The binder in this tutorial covers a patch of neighbouring strands and their adjoining loops on the F1845 fimbrial protein of Escherichia coli. The patch is rich in glycine, with charged, polar and nonpolar side chains scattered around it.

Target sequence: MKKLAIMAAASMIFTVGSAQATFQASGTTGITTLTVTEECRVQVGNVTATLARSKLKDDTAIGVIGVTALGCNGLQAALQADPDNYDATNLYMTSRNHDKLNVKLKATDGSSWTYGNGVFYKTEGGNWGGHVGISVDGNQTDKPTGEYTLNLTGGYWTN

The starting design is a 69-residue minibinder that meets this surface with its first and third helices: SDDDDEGEEVTEEEIFNMMQELQEASNDPNYKMSDEEYEQYKEFMRKVPKKYRKMIKGYVLPMLKKFRQ

Modelled complex:
């Protein structure tokens, strides 16, 4: 007779935790916008050439560098020379003996490019495919024989 | 039908690879392009995305003509 009333009370303990919160709009809507674009990529071709030292005169053509800039909507295609290939004034090919052969760059299609501080960049933004001519800058027939290199890395120019 | 022949455009990476091949060919003074290679490049050019096609053709077609001579 003493123990039957206690079992019924235990069932009601677990119903208390069902409180619900509701959303109350009280502010503004924020909008997050992500624009996903293609990456601007600029490929620079490898060039090999051989010239007799007597041919190292101003404007002598060394070669033509294939340049392909894709995904560059509005961005300026650019070629960055390695630090060992330029100084404050000049762009040059460099030998293992630290000889310097001054060179200049020009797009062969007549498009406008600007050179400064080791960077050769297209004045108008956008995609581009063509050749950048590399030629001797000034008479340099007194340079030692040997292998000269210029390293150009493709990218894009901002500002 | 065949999904591989859906008229898919070549990728930007495939365009860059073609340009590297052509640059390497231009560095070889003895290179001569075979008829098979020429037809492969022409087919590739057909698949270049429209936004690049005129630009890439203007750059590539003179090179192909030169290599066949």

No experimental data stand behind the structures or binding outcomes here; all are predictions. Each candidate is compared with the parent sequence, the best design up to that point. Mutations are always in the binder, and the residues they touch belong to the target.

## Q23H/Y59W

Binder Q23 rests on target G45 and N46 and hydrogen-bonds to the backbone of N46 and G66. Binder Y59 lies along target G129, G130 and H131. Does Q23H/Y59W give the target a stronger partner?

No, the prediction is a weaker one. W59 keeps the tyrosine's contacts, while H23 bonds to G66 and H131 but leaves N46. Binder N27 and M63 also lose their packing, so the bulkier rings may disturb the surrounding fit.

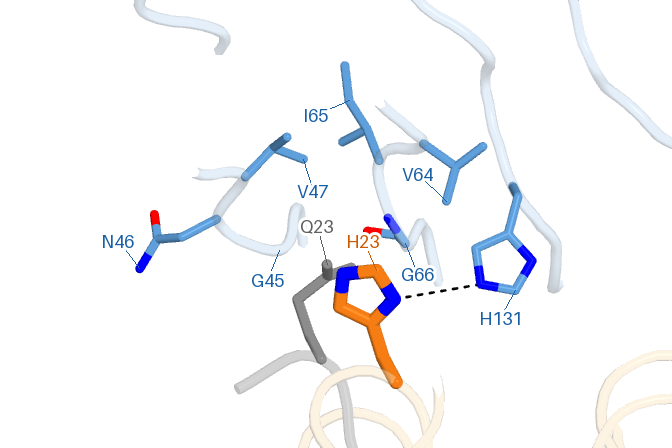
Q23H near target G45, N46, G66 and H131, with the old side chain gray, the new one orange and target residues blue. Each close-up shows one of several predicted models, with close polar atoms joined by dashes; the description keeps to bonds found in a majority of the models.

## N27I/Y59F

Binder N27 hydrogen-bonds to the backbone of target N46 and leans on V47, and Y59 bonds to the G130 backbone. Would N27I/Y59F make the binder better?

Probably not; it looks far worse, and the model finds no reliable placement for it. Both mutations remove hydrogen-bonding groups, which may matter against exposed target backbone.

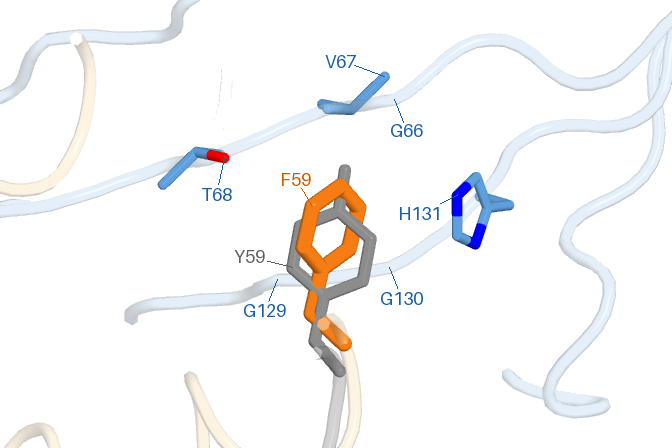
Y59F, overlaid on the parent's pose, beside target G66 to T68 and G129 to H131.

## M19L/M55A

Binder M19 sits against target T68, and M55 covers N127, W128 and G129. Is M19L/M55A a better binder, a worse one or an equivalent?

A better binder, by prediction, and it becomes the parent sequence. L19 still meets T68, and A55 still touches N127 and W128. The backbones of binder A55 and Y59 now hydrogen-bond to target G129, and Y59 also reaches G66 and V67, though binder Y52 and Y59 lose their bonds to G71 and G130. Alanine plausibly lets helix 3 settle closer, but neither mutation is tested alone.

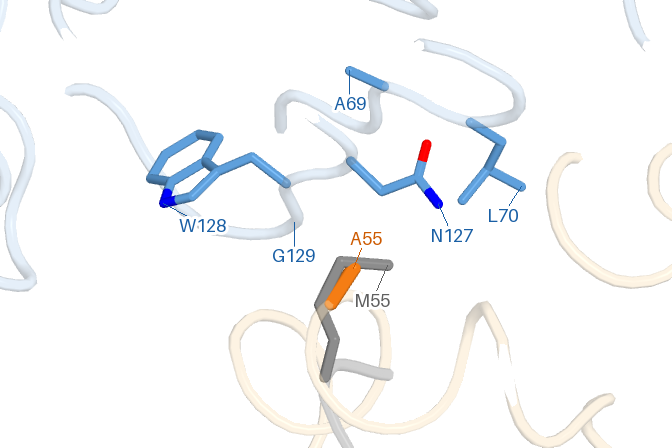
M55A beside target L70, N127, W128 and G129.

## F16Y/A55V

Binder F16 nestles among target R41, Q43, T68 and L70, while A55 lies close to the G129 backbone. Does F16Y/A55V have better affinity than the parent sequence?

No, its computed affinity is poorer. Y16 retains only Q43 and L70. V55 gains L70, but the backbone bonds from binder positions 55 and 59 to G129 disappear. Both sites seem to have little room for added atoms.

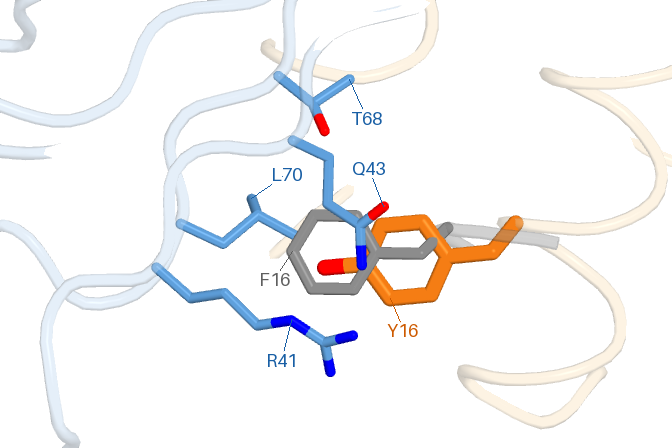
F16Y among target R41, Q43, T68 and L70.

## E12S/Q23R

Binder E12 sits near target E38, a like charge. In this parent, Q23 bonds to the backbone of V64 and G66. If E12S/Q23R were made, would binding suffer?

Yes, it is expected to suffer greatly, and no trustworthy complex emerges. Serine should ease the repulsion, but long, charged arginine may be unable to reproduce glutamine's backbone bonds.

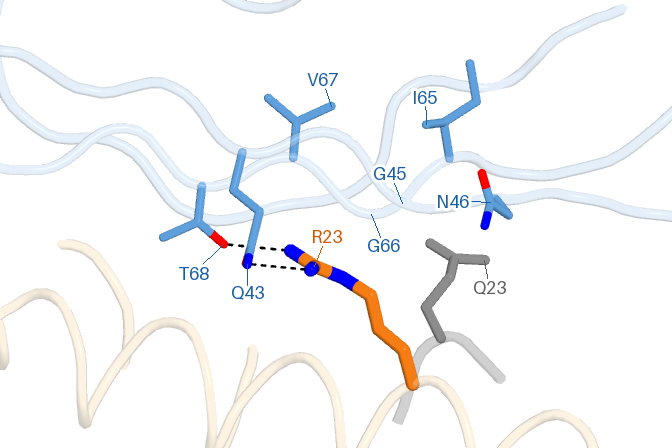
Q23R near target Q43, G45, N46 and I65 to T68.

## Q23L/Y52L/I56Q

Binder Y52 and I56 both press on target L70, with Y52 also touching N127, and Q23 bonds to target backbone. Does Q23L/Y52L/I56Q make the binder stickier?

No, it is modelled as far less sticky, with an uncertain position on the target. Leucine cannot make the side-chain bonds of Q23, and the cover over L70 becomes smaller and more polar. Either change could be costly.

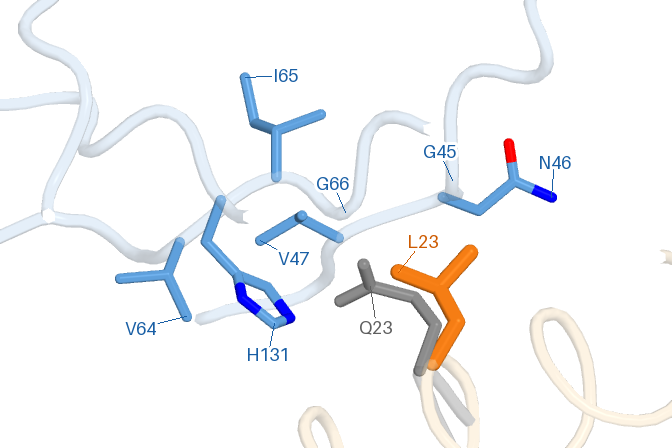
Q23L, overlaid on the parent's pose, near target G45 to V47 and V64 to G66.

## F16Q/A55I/I56H

Binder F16 and I56 give target L70 nonpolar company, and A55 adjoins N127 to G129. Would F16Q/A55I/I56H offer the target a stronger partner?

No, a much weaker one is predicted, and its docking is unresolved. Polar replacements probably suit L70 poorly, while isoleucine may crowd the approach to G129.

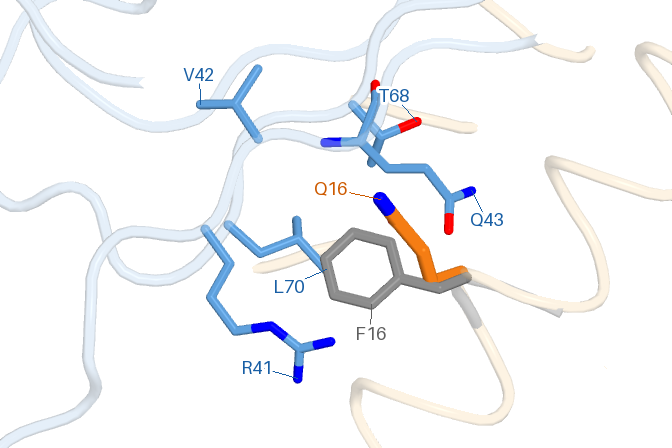
F16Q, overlaid on the parent's pose, among target R41 to Q43, T68 and L70.

## E12L/E13Q

Binder E12 is near the acidic target E38, whereas E13 forms a salt bridge with R41. Would E12L/E13Q improve the binder?

Probably not; it looks worse in the model. L12 finds target L70, but Q13 only grazes R41, and binder I15 and Y52 let go of L70 and N127, respectively. These losses apparently outweigh relief from the repulsion.

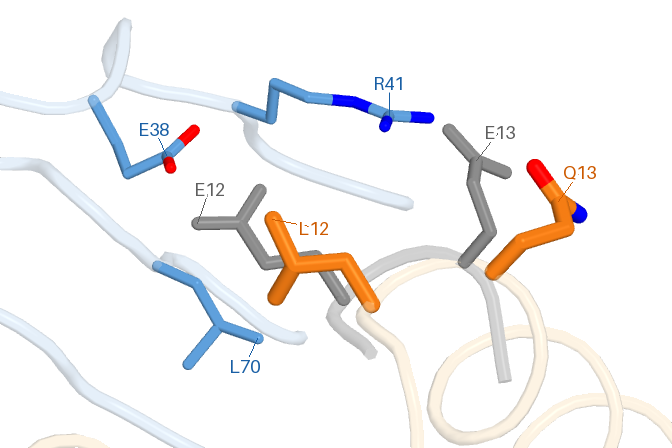
E12L/E13Q beside target E38, R41 and L70.

## E13S/A55V/Y59M

Binder E13 pairs with target R41, A55 bonds to G129, and Y59 spans G66, V67 and G129 to H131. How does E13S/A55V/Y59M compare: better, worse or equivalent?

It is a far worse binder by prediction. S13 scarcely reaches R41, M59 misses V67, and the backbone bonds to G129 vanish, as they did in the earlier candidate carrying V55. Binder N27 also loses a bond to T48. Weakening both helices at once may explain the large drop.

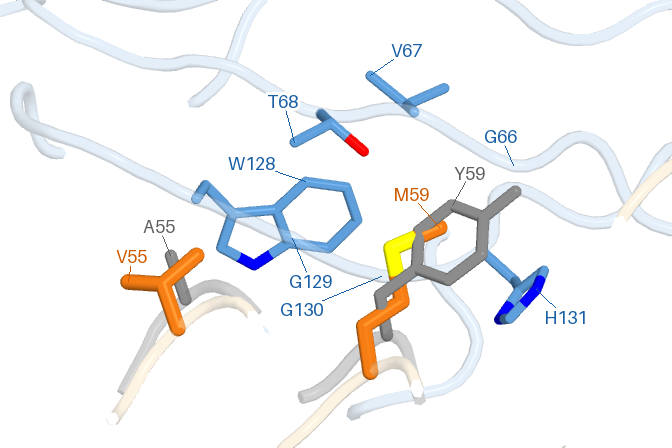
Y59M and A55V against target G66 to T68 and W128 to H131.

## E12S/Y59K

Binder E12 neighbours target E38, and the Y59 ring lies over a glycine-rich stretch including G66, G129 and G130. Does E12S/Y59K raise affinity?

No, predicted affinity is far poorer, with no dependable binding arrangement. Glycines leave a flat surface that should suit a ring better than flexible, charged lysine. However, both candidates carrying E12S fare badly, so serine may share the blame.

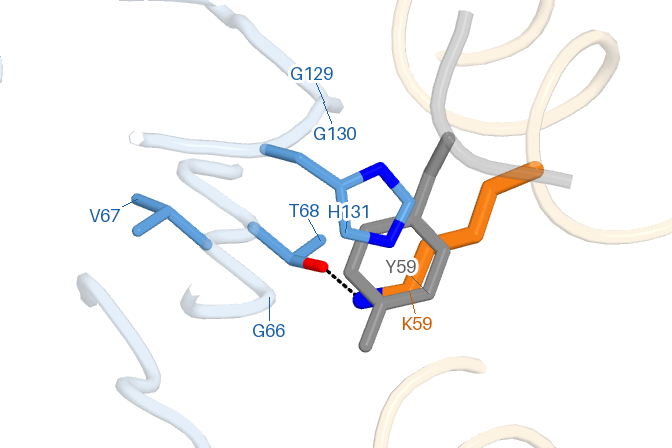
Y59K beside target G66 to T68 and G129 to H131.

## K51R/A55Y

In this parent, binder K51 only brushes target E38 and N127, while A55 touches N127 and W128 and bonds to G129. Would binding suffer with K51R/A55Y?

Yes, the model expects it to. R51 forms a salt bridge with E38 and Y55 still meets N127 and W128, but the backbone bonds to G129 are gone and binder Y52 leaves N127. A large residue at 55 probably props the helix away, costing more than the salt bridge returns.

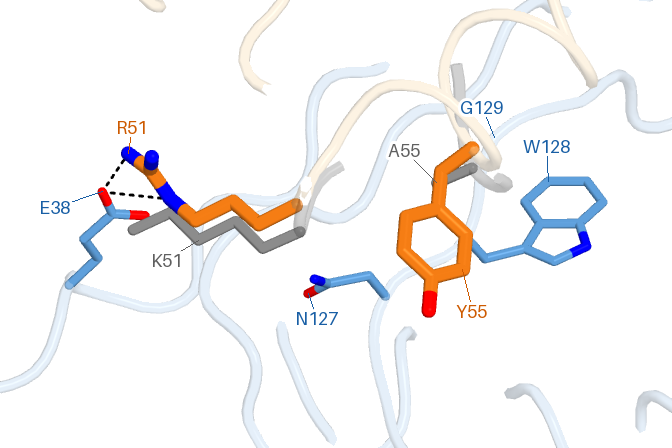
A55Y and K51R near target E38 and N127 to G129.

## L19M/Q20E/Y52W

Binder L19 touches target T68, Q20 is at the fringe of Q43, and Y52 rests on L70 and N127. Is L19M/Q20E/Y52W stickier?

Yes, it is predicted to be far stickier, and it becomes the parent sequence. The restored M19 meets T68, E20 remains peripheral, and W52 packs against L70 without N127. Binder E12 is no longer close to target E38. Tryptophan's broad ring may cover L70 better, but the contacts do not clearly explain so large a gain or single out one mutation.

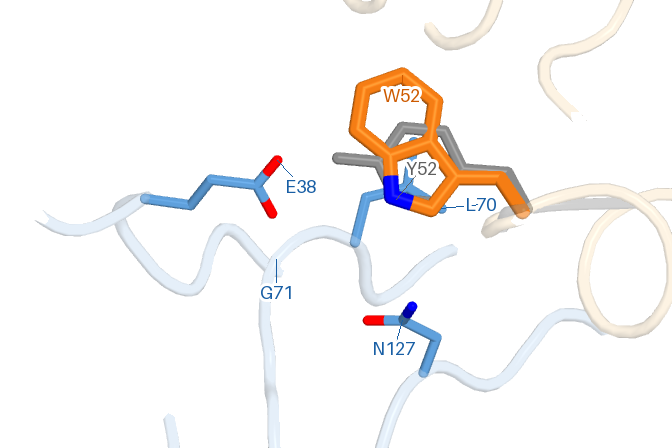
Y52W near target E38, L70, G71 and N127.

## Q23Y/N27H/Y59W

Binder Q23 bonds to the backbone of target V64 and G66, N27 to that of N46 and T48, and Y59 lies across G129 to H131. Does Q23Y/N27H/Y59W make a stronger partner for the target?

No, the prediction is a far weaker one that cannot be placed with confidence. The new rings can form hydrogen bonds, but probably lack the size and geometry to replace the amides at 23 and 27.

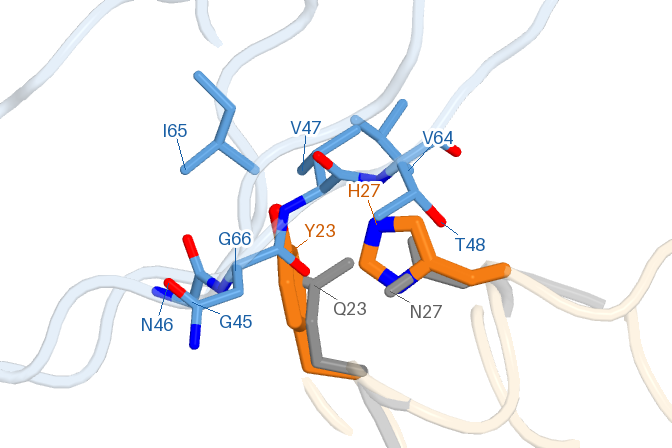
Q23Y and N27H, overlaid on the parent's pose, near target G45 to T48 and V64 to G66.

## E13V/E20I/G58N

Binder E13 pairs with target R41, while E20 and G58 make only glancing contact with Q43 and with G129 and G130, respectively. Would E13V/E20I/G58N be an improvement?

Probably not; the modelled result is far worse. N58 gains hydrogen bonds to target D109 and the G129 backbone, and binder Y59 reaches T68. Yet V13 and I20 hold no lasting contact, and binder F16 slips off R41, T68 and L70. Losing the salt bridge may help unseat helix 1.

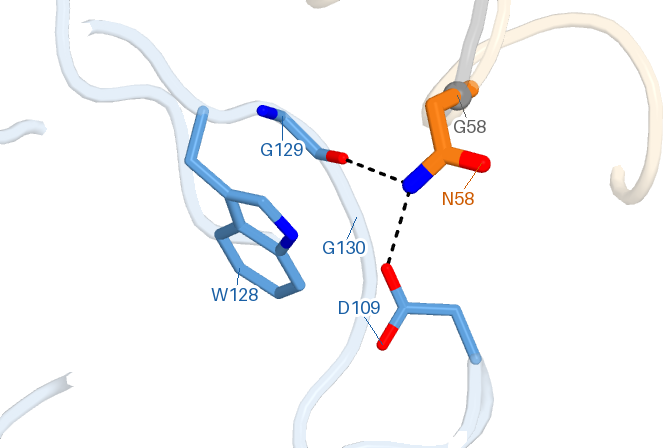
G58N beside target D109 and W128 to G130.

## Q23F/I56F

Binder Q23 bonds to target V64 and G66, and I56 leans on L70. Is Q23F/I56F better, worse or equivalent?

Far worse, according to the prediction, which gives no convincing complex. F23 cannot supply glutamine's hydrogen bonds, and F56 may be too bulky for the space beside L70.

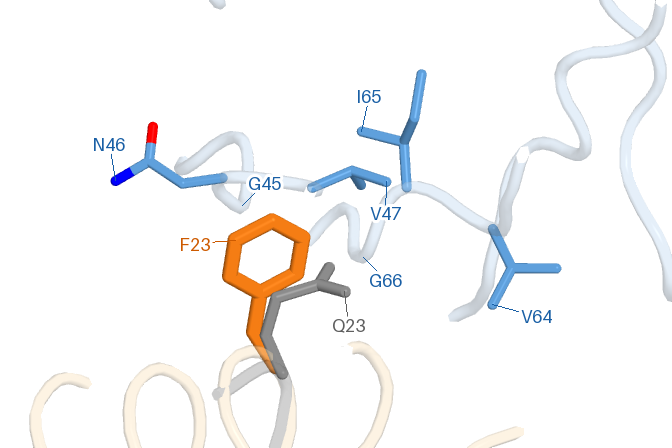
Q23F, overlaid on the parent's pose, near target G45 to V47 and V64 to G66.

## N27Y/I56L

Binder N27 engages the target loop from N46 to T48, and I56 touches L70. Does N27Y/I56L have better affinity than the parent sequence?

No, computed affinity is far poorer, and the binding position is uncertain. Tyrosine seems too long to mimic asparagine's bonds. I56L is chemically mild, although its different branching could also matter.

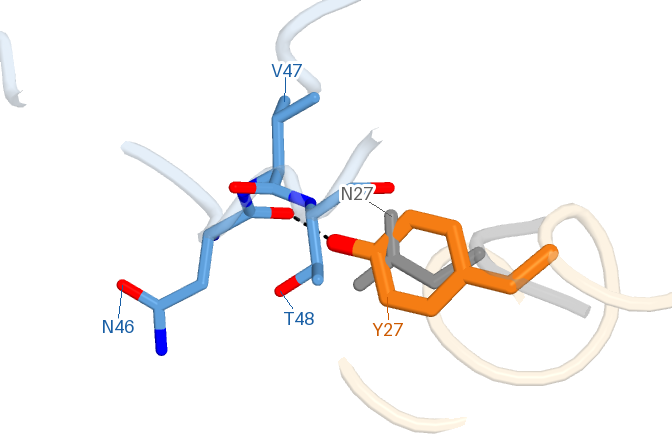
N27Y beside target N46, V47 and T48.

## N27L/G58L/Y59S

Binder N27 bonds to target N46 and T48, G58 skims G129 and G130, and Y59 covers the glycine-rich strands. If N27L/G58L/Y59S were made, would binding suffer?

Yes, it is expected to suffer badly, with no settled placement. The candidate gives up an amide and a broad ring while adding bulk near target backbone, and any of these could contribute.

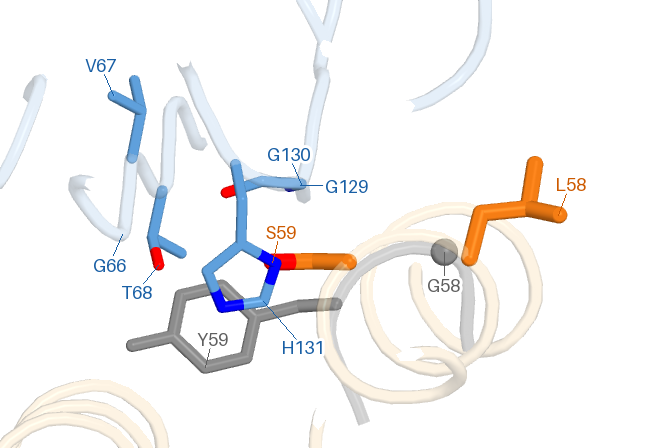
Y59S and G58L, overlaid on the parent's pose, against target G66 to T68 and G129 to H131.

## What this target wants

The best design is the L19M/Q20E/Y52W candidate, which differs from the start by Q20E/Y52W/M55A. It is predicted to bind far better than the starting design, with a confidently modelled interface.

Final sequence: SDDDDEGEEVTEEEIFNMMEELQEASNDPNYKMSDEEYEQYKEFMRKVPKKWRKAIKGYVLPMLKKFRQ

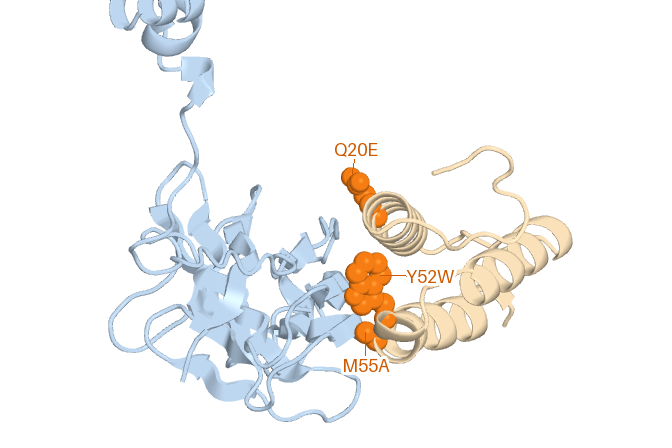
The final complex, with the target pale blue, the binder pale orange and side chains that differ from the start as orange spheres.

Because every candidate combines mutations, preferences at single positions remain inferences. The predictions favor nonpolar cover for target L70, supplied by binder I15, F16, W52 and I56, with M19 against T68. Along target G129 to H131, they favor a small alanine at binder position 55, which appears to permit backbone hydrogen bonds, and tyrosine at 59 to span the glycines, with M63 touching H131.

Where the target exposes backbone at N46, T48, V64 and G66, the predictions favor the amides of binder Q23 and N27. They also favor complementary charges: in the final model, binder E12 and E13 pair with target R41, and binder K51 with target E38.

The changes to avoid, on these predictions, are replacing those amides, removing the charge at 13, enlarging 55, and swapping out F16, I56 or Y59. A new salt bridge or hydrogen bond does not appear to repay the loss of this close fit.